Q: The target is FAD assembly factor SdhE: MNDDSSAAAAQRKRLYWHSRRGMWELDLLLIPFLEARYDDLEASDQAAFRALLEEEDQDLFAWMMRREWPEDPERRRIVQMIVEHAESTDNDSRRAL
The starting antibody Fv is: VH: QVQLQQSGPRLVRPSQTLSLTCAISGDSVSSSEVYWSWIRQSPSRGLEWLGRTYYRGRWSNEYAVSVKSRITVNPDTSRNQFTLQLNSVTPEDTALYYCARRPLRPDPRSSDYWGQGTLVTVSS VL: QSALTQPASVSGSPGQSITISCTGTSSDVVYMDIVTWYQQHPDKAPKVLLYYADERPSGVSSRFSGSKSGNTASLTISGLQAEDQADYHCSSPTYSFQLVFGGGTKLTVL

The predicted pose of the binder on its target:
């Protein structure tokens, strides 16, 4: 059975839609993180990610562009994981090209 | 409707600073949902994004890595324009320079607006 | 070399369909969902044809469509017309907030 026909697939589609903000800077950070890392996060980090998606785009933009950091420690933790995913060795090919 | 009008020199000598201006009508340079960008085009490198300025409660810039040490993009709210300064130019900076307004949120109802282009030759 | 690779040229006859590819050549540009396609006629600034790989702005003909698979985005022009003769560029943001363009594709309508 493919994932589109299960409850997990339905939840994943909802998370995708919430992660796609319409600003490609946000989309480029949120969507790849969801696809690569979300399922392997501890439950508390998954909850923090879902809560992060409820934040306003202005705050998300400032955090993801590294202009500000969230005051809330759980928000700060998940934002740092997202930013670090973009900077990880899986993304090292951004070097020199 | 939005229009971007470019001005600036057509010939610059090596080691000098290239300065271009993009005057805006039909919008404000301090609009919070747009990027004000510079892009150049040459036969050898094609289209090349140089950088942008934008306002979201404060002014911010991002610059292409290839020119980051030499470029400045400045808004001018009093004249409703933005400028490009590229220091220490070489003949490899010879290109057709465009300014552009790009929506922060690509949207089927929003259009990019581009200036008319300024061909700048860097020659000794 | 650009992080996005396009064929240098393609050609087609009126009424045919053609496809132009845009392939990411680094992990910076492997997420092709956010590719933008531009059309550029001689002596004109580029004009957006598609956002998000396949979303068409109002005023752009439905003859232009896009798709993506893996690290390749594709622009398809159906019902080719003489006015489609132009240069076509793809672009994508990177994880470090750069914007990169492909090398461009010259379309000749024969």
């Amino acid at each position: 059975m493919n994932d589109d026909s299960s409850a997990a697939a339905a939840q994943r589609k909802r998370l995708y839609w919430h992660s796609r903000r319409g600003m490609w800077e946000l989309d480029l950070l949120l969507i790849p993180f969801l696809e690569a890392r979300y399922d392997d996060l501890e439950a508390s980090d998954q909850a923090a990610f879902r809560a992060l998606l409820e934040e306003e785009d202005q705050d998300l933009f400032a955090w993801m562009m590294r202009r500000e950091w969230p005051e809330d420690p759980e928000r700060r933790r998940i934002v740092q994981m997202i930013v670090e995913h973009a900077e990880s060795t899986d993304n090292d090919s951004r070097r020199a090209l | 409707q939005v229009q971007l009008q470019q001005s600036g020199p057509r010939l610059v000598r090596p080691s000098q600073t290239l300065s271009l201006t993009c005057a805006i009508s039909g919008d404000s340079v301090s609009s919070s949902e747009v990027y004000w960008s510079w892009i150049r085009q040459s036969p050898s490198r094609g289209l090349e994004w140089l950088g942008r300025t934008y306002y979201r409660g404060r002014w911010s810039n991002e610059y292409a890595v290839s020119v980051k040490s030499r470029i400045t993009v400045n808004p001018d709210t009093s004249r409703n324009q933005f400028t490009l300064q590229l220091n220490s130019v070489t003949p490899e900076d010879t290109a057709l320079y465009y300014c552009a307004r790009r929506p922060l949120r690509p949207d089927p109802r929003s259009s990019d607006y581009w200036g008319q282009g300024t061909l700048v030759t860097v020659s000794s | 070399q650009s992080a996005l690779t396009q064929p240098a040229s393609v050609s087609g006859s009126p009424g045919q369909s053609i496809t132009i590819s845009c392939t990411g050549t680094s992990s910076d540009v492997v997420y092709m969902d956010i590719v933008t396609w531009y059309q550029q006629h001689p002596d004109k600034a580029p004009k957006v044809l598609l956002y998000y790989a396949d979303e068409r702005p109002s005023g752009v003909s439905s003859r232009f469509s896009g798709s993506k698979s893996g690290n390749t985005a594709s622009l398809t022009i159906s019902g080719l017309q003489a006015e489609d003769q132009a240069d076509y560029h793809c672009s994508s943001p990177t994880y470090s907030f750069q914007l990169v363009f492909g090398g461009g594709t010259k379309l000749t309508v024969l």

A: All structures and effects on binding described here come from computational prediction, not from laboratory measurement.

Q: Numbering each chain sequentially, with H: and L: for the binder's heavy and light chains and no prefix for the target, does L:D28→K make a better or a worse binder?

A: A better binder, by prediction. The aspartate in CDR-L1 forms a salt bridge with R94, whereas lysine pairs with D92 and rests against T89. This stretch of the target offers both charges, and the longer side chain may win by adding packing to its ion pair. The variant becomes the parent sequence.

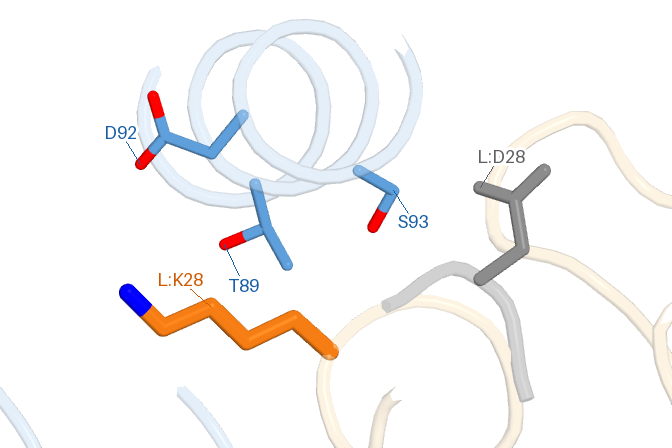
L:D28→K with T89, D92 and S93, the old binder overlaid on the new pose, shows the old side chain in gray, the new in orange and target residues in blue. Dashes in these pictures mark polar contacts in a single prediction; the description keeps to bonds found in a majority of the models.

Q: Does the L:Y52→G variant retain, exceed or fall short of the parent sequence's binding?

A: It is predicted to fall far short. This CDR-L2 tyrosine lies against R20, G22, W24 and D27, hydrogen bonding to D27 and the G22 backbone. Glycine has no side chain to do that work, and the variant yields no reliable binding pose.

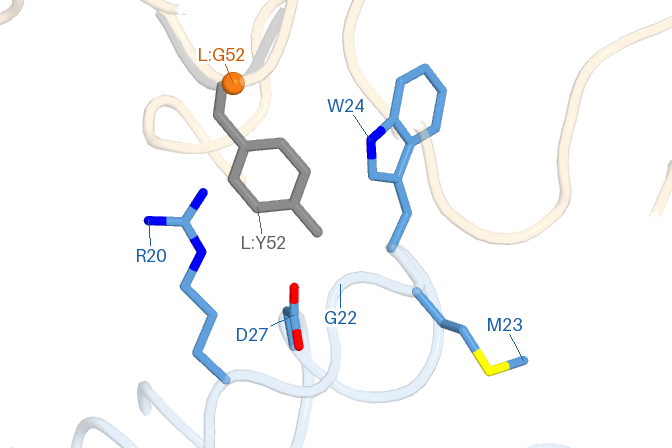
L:Y52→G is overlaid on the earlier pose, with R20, G22, W24 and D27.

Q: Is the L:F97→Q variant likely to gain or lose affinity?

A: It is expected to lose a great deal. The CDR-L3 phenylalanine sits against E25, L29 and M65. With glutamine the binder cannot be placed with confidence, plausibly because a polar amide is a poor partner for leucine and methionine.

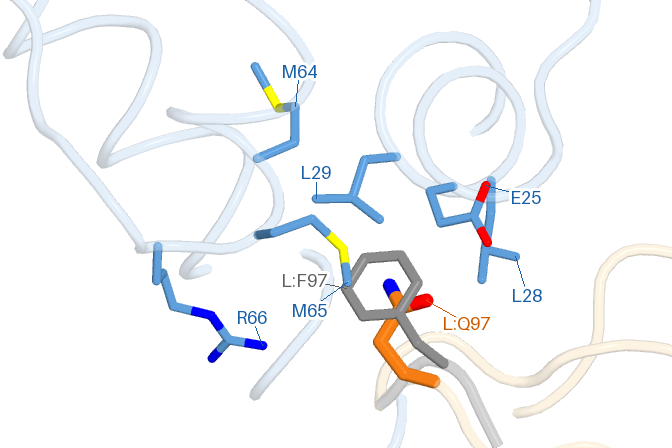
L:F97→Q is shown with E25, L29 and M65.

Q: Does binding get worse or better with L:Y31→N?

A: Worse, the prediction says. The CDR-L1 tyrosine covers L28 and P32 on a helical part of the target, while the shorter asparagine only grazes L28. Elsewhere, H:R105 stops packing against G22 and D57, and L:Y52 against G22. This nonpolar surface seems to need the ring's reach.

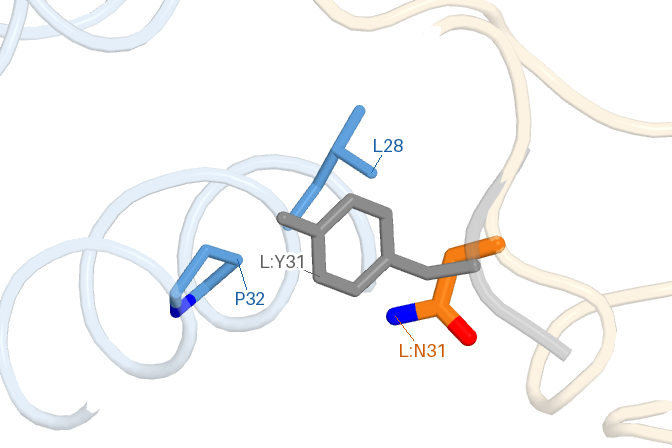
L:Y31→N is shown with L28 and P32.

Q: Evaluate L:Y52→D: better binder, worse binder or equivalent?

A: A far worse binder as modelled, with no dependable pose. Aspartate gives up the ring that spans R20 to D27. It could in principle pair with R20, but would also bring negative charge near D27, the tyrosine's hydrogen bond partner.

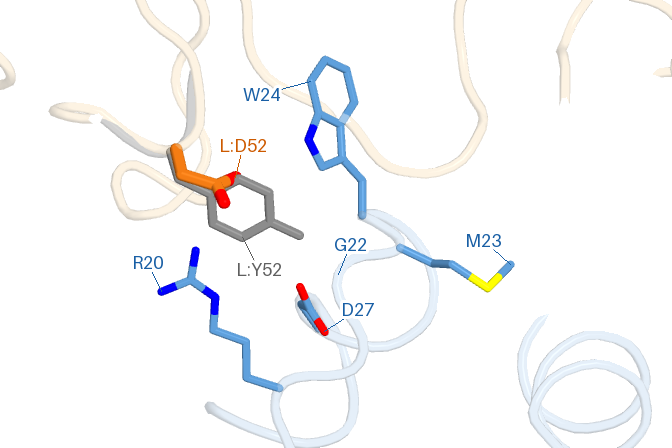
L:Y52→D is overlaid on the earlier pose, with R20, G22, W24 and D27.

Q: Does L:Y52→A make this a better or a worse binder?

A: A worse one, by prediction. In place of the tyrosine's packing and hydrogen bonds, alanine merely brushes R20. The salt bridge from L:E55 to R20 also goes. An unfavorable approach of L:D33 to E35 is relieved, but apparently that does not compensate.

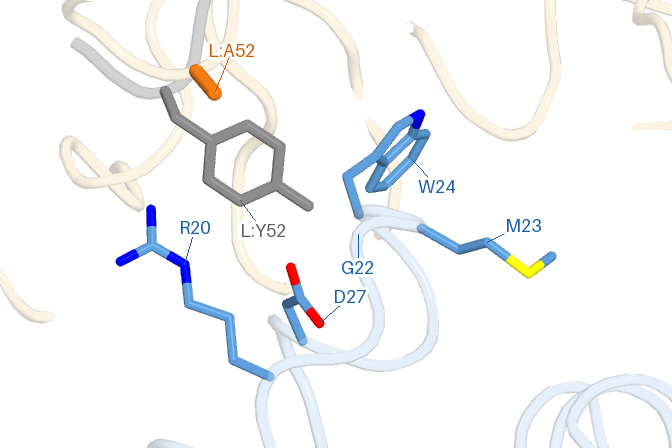
L:Y52→A is shown with R20, G22, W24 and D27.

Q: Does H:L104→I retain, exceed or fall short of the parent sequence's binding?

A: It retains the predicted binding. Either isomer packs against M23 from CDR-H3, suggesting that branching matters little here. H:R56 gains contact with F61 while H:R105 loses its packing against D57. The parent sequence keeps leucine.

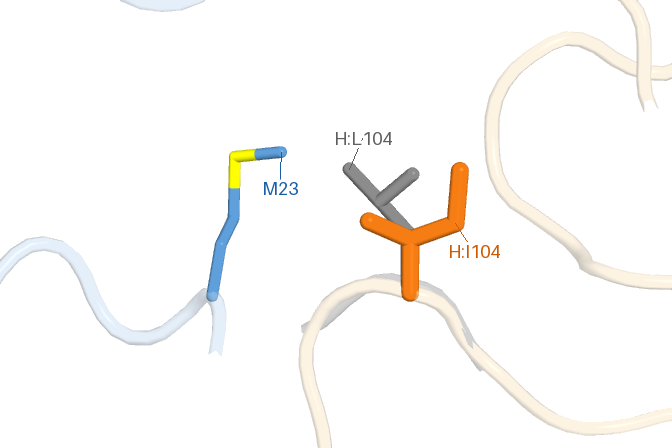
H:L104→I is shown with M23.

Q: Is L:F97→N likely to gain or lose affinity?

A: It is expected to lose affinity. Asparagine keeps the contact with M65 but not with E25 or L29. Although L:K28 picks up D90, losses elsewhere include the H:E62 salt bridge to R67 and L:Y31 packing against L28. Again an amide seems a poor substitute for the ring, though the contacts do not explain why glutamine fares worse.

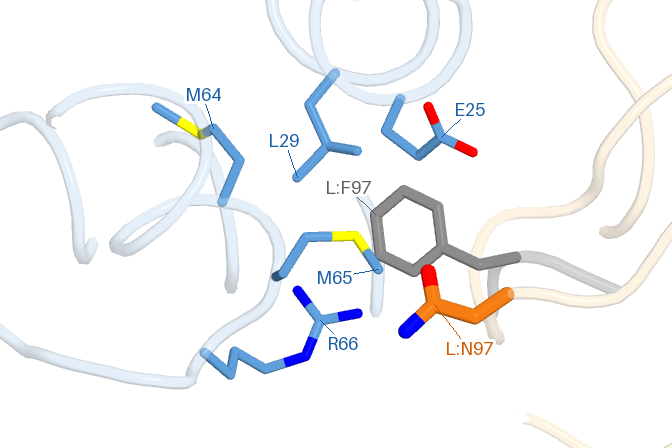
L:F97→N is shown with E25, L29 and M65.

Q: Does binding get worse or better with L:Y52→Q?

A: Much worse in the prediction, and no trustworthy pose emerges. Glutamine can form hydrogen bonds, but its flexible chain probably cannot reproduce the tyrosine's flat packing surface while also engaging G22 and D27.

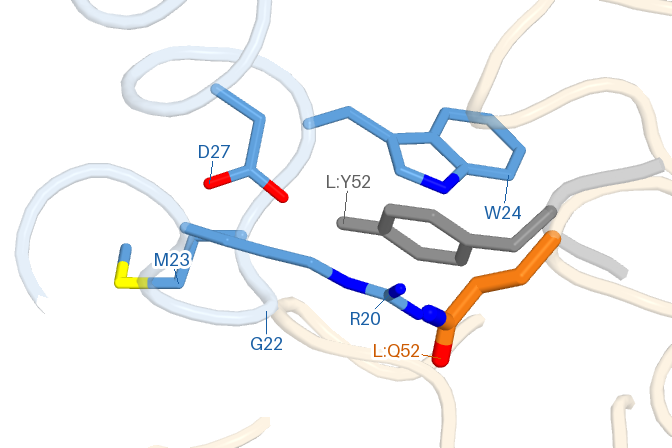
L:Y52→Q is overlaid on the earlier pose, with R20, G22, W24 and D27.

Q: Evaluate H:N61→E: better, worse or equivalent?

A: Equivalent, as computed. The CDR-H2 asparagine only skims R67, and glutamate makes no lasting contact with the target despite its complementary charge. The change is not kept.

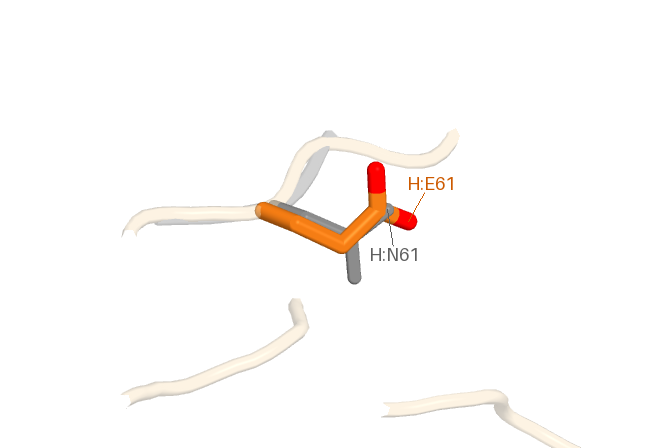
H:N61→E is shown with no target residue near enough to draw.

Q: Does H:Y35→K make a better or a worse binder?

A: A worse binder, by prediction. The CDR-H1 tyrosine packs against E25 and hydrogen bonds to it, and lysine substitutes a salt bridge. H:R52 gains contact with W24, but H:E62 comes close to the similarly charged E25 and L:Y52 loses packing against G22. Since H:R52 pairs with E25 from the outset, another cation may not repay the cost of shedding its water.

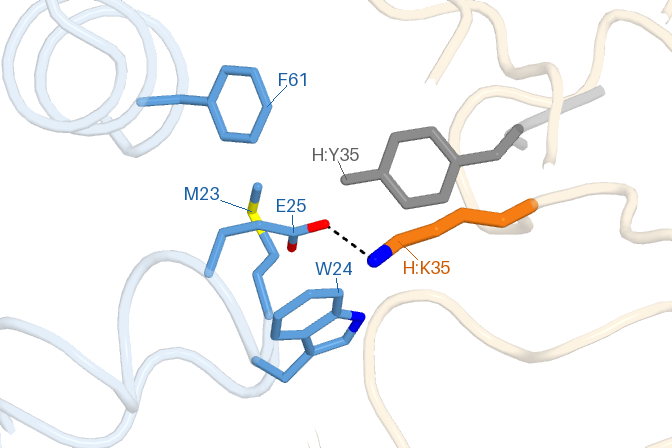
H:Y35→K is shown with M23, W24, E25 and F61.

Q: Does L:T36→I retain, exceed or fall short of the parent sequence's binding?

A: It is predicted to retain it. The CDR-L1 threonine hardly reaches W24, and isoleucine finds no consistent contact, so the extra hydrophobic surface appears unused. H:R56 gains contact with F61, but the parent sequence stays as it is.

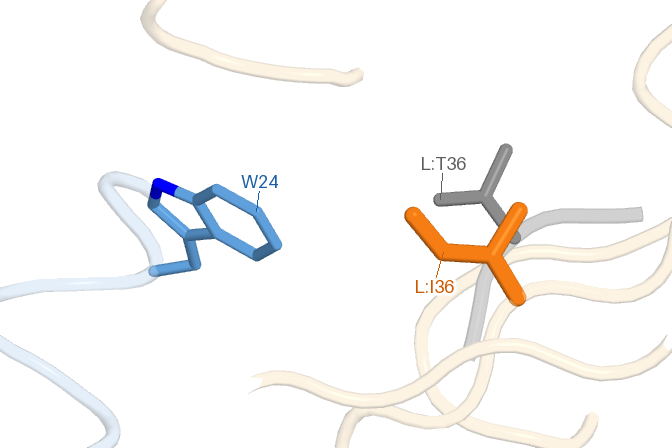
L:T36→I is shown with W24.

Q: Is H:R56→F likely to gain or lose affinity?

A: It is expected to gain affinity. In the parent sequence this CDR-H2 arginine makes only glancing contact with M23, D57 and Q58. Phenylalanine packs against all of them and F61, and H:R58 gains a salt bridge with E68. Despite the acidic D57, the patch seems to prefer a ring that can lie against methionine and phenylalanine. The change joins L:D28→K in the parent sequence.

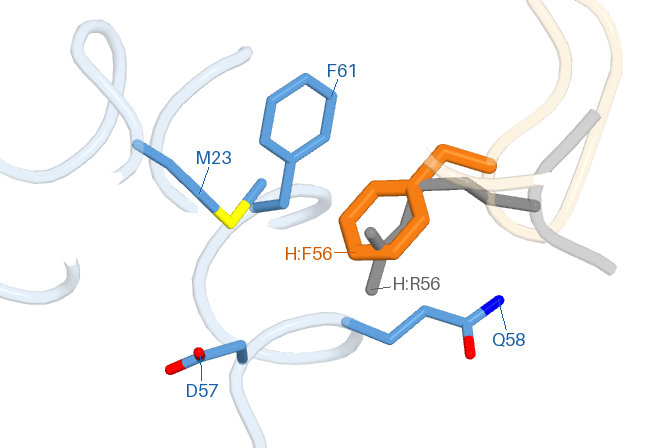
H:R56→F is shown with M23, D57, Q58 and F61.

Q: Does binding get worse or better with H:R58→Y?

A: Worse, as modelled. This CDR-H2 arginine pairs with E68, though it sits near the positive R67. Tyrosine lies against R67 and hydrogen bonds to E68 instead. Despite some new contacts, including a hydrogen bond from H:Y54 to E25, H:E62 loses M65 and its salt bridge with R67, and approaches E25. The lost ion pairs probably outweigh the gains.

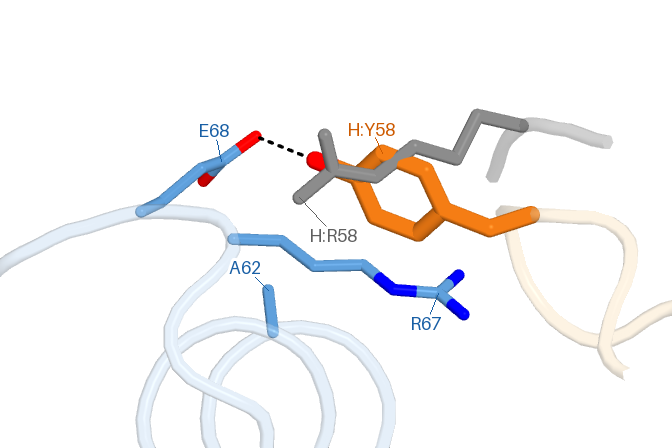
H:R58→Y is shown with A62, R67 and E68.

Q: Evaluate L:Y52→V: better, worse or equivalent?

A: A worse binder, by prediction. Valine just brushes W24, giving up the tyrosine's contacts with R20, G22 and D27, and L:E55 again loses R20. Every replacement here fares poorly, which suggests that the ring and hydroxyl together suit this site. The contacts leave unclear why alanine and valine cost less than the others.

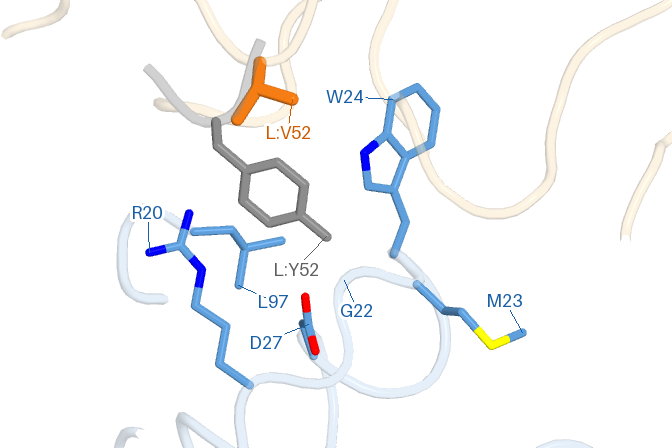
L:Y52→V is shown with R20, G22, W24 and D27.

Q: Does L:P93→Q make a better or a worse binder?

A: A worse one, as computed. The CDR-L3 proline nestles against W24 and L28. Glutamine instead hydrogen bonds to E25, and the binder shifts on the target. New contacts appear, including an H:R58 salt bridge to D59, but E25 loses its salt bridge with H:R52 and its packing with H:Y35. The longer polar side chain seems to upset the arrangement around E25.

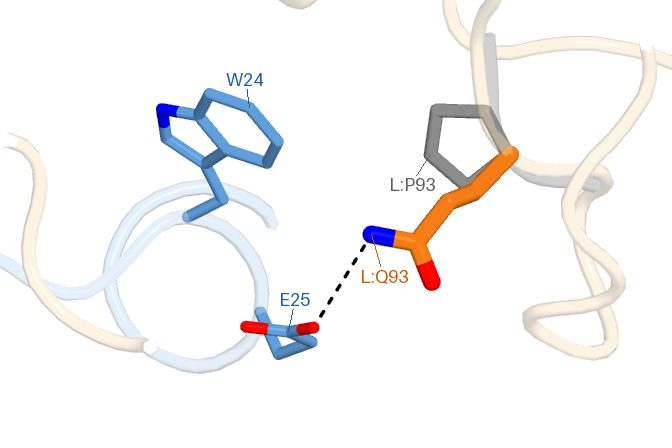
L:P93→Q is shown with W24 and E25, the old binder overlaid on the new pose.

Q: Does H:S60→W retain, exceed or fall short of the parent sequence's binding?

A: It is predicted to exceed it. The CDR-H2 serine offers only a hydrogen bond to R67, whereas tryptophan spreads across F61, A62, M65 and R67. Covering this largely nonpolar surface apparently outweighs losing that bond and the H:E62 salt bridge to R67. The change is carried into the parent sequence.

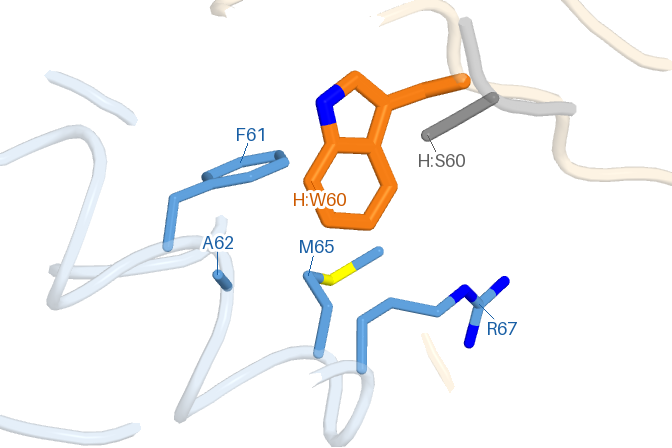
H:S60→W is shown with F61, A62, M65 and R67.

Q: Is L:P93→A likely to gain or lose affinity?

A: It is expected to lose affinity. Alanine lets go of L28 and scarcely reaches W24. L:Y52 also loses its packing against R20 and its hydrogen bond to G22, although gains elsewhere include H:E62 pairing with R67 again. With both a smaller and a larger replacement falling short, proline probably contributes a close fit and perhaps the loop's shape.

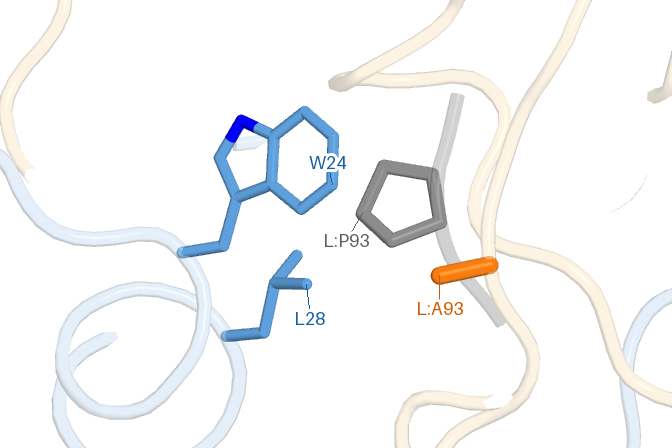
L:P93→A is shown with W24 and L28.

Q: Which design comes out best overall?

A: The one carrying L:D28→K/H:R56→F/H:S60→W. It is predicted to bind far better than the starting design, with moderate confidence in the modelled interface. Its sequence is: VH: QVQLQQSGPRLVRPSQTLSLTCAISGDSVSSSEVYWSWIRQSPSRGLEWLGRTYYFGRWWNEYAVSVKSRITVNPDTSRNQFTLQLNSVTPEDTALYYCARRPLRPDPRSSDYWGQGTLVTVSS VL: QSALTQPASVSGSPGQSITISCTGTSSKVVYMDIVTWYQQHPDKAPKVLLYYADERPSGVSSRFSGSKSGNTASLTISGLQAEDQADYHCSSPTYSFQLVFGGGTKLTVL

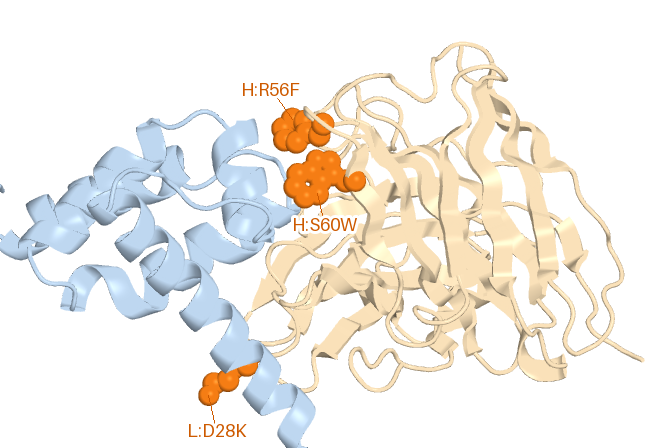
The final complex shows the target in pale blue, the binder in pale orange and the side chains that differ from the start as orange spheres.

Q: What does this target want from a binder?

A: The predictions favor aromatic side chains on its nonpolar patches: H:F56 against M23 and F61, H:W60 over F61, A62 and M65, L:F97 against L29 and M65, and L:Y31 on L28 and P32. They favor tyrosine where packing and hydrogen bonding coincide, with L:Y52 at G22 and D27 and H:Y35 at W24 and E25, and the compact L:P93 beside W24 and L28. Complementary charges complete the interface, notably L:K28 with D92 and H:R58 with E68. H:R52, H:R105 and L:E55 pair with E25, D57 and R20 respectively, though no variant changes them.

The predictions argue against replacing the light chain's contact rings with small or polar side chains, trading H:Y35 for a charge, or giving up the arginine at E68. Changes at the marginal H:N61 and L:T36 bring no predicted benefit, while larger rings help where they reach nonpolar surface that is only loosely covered.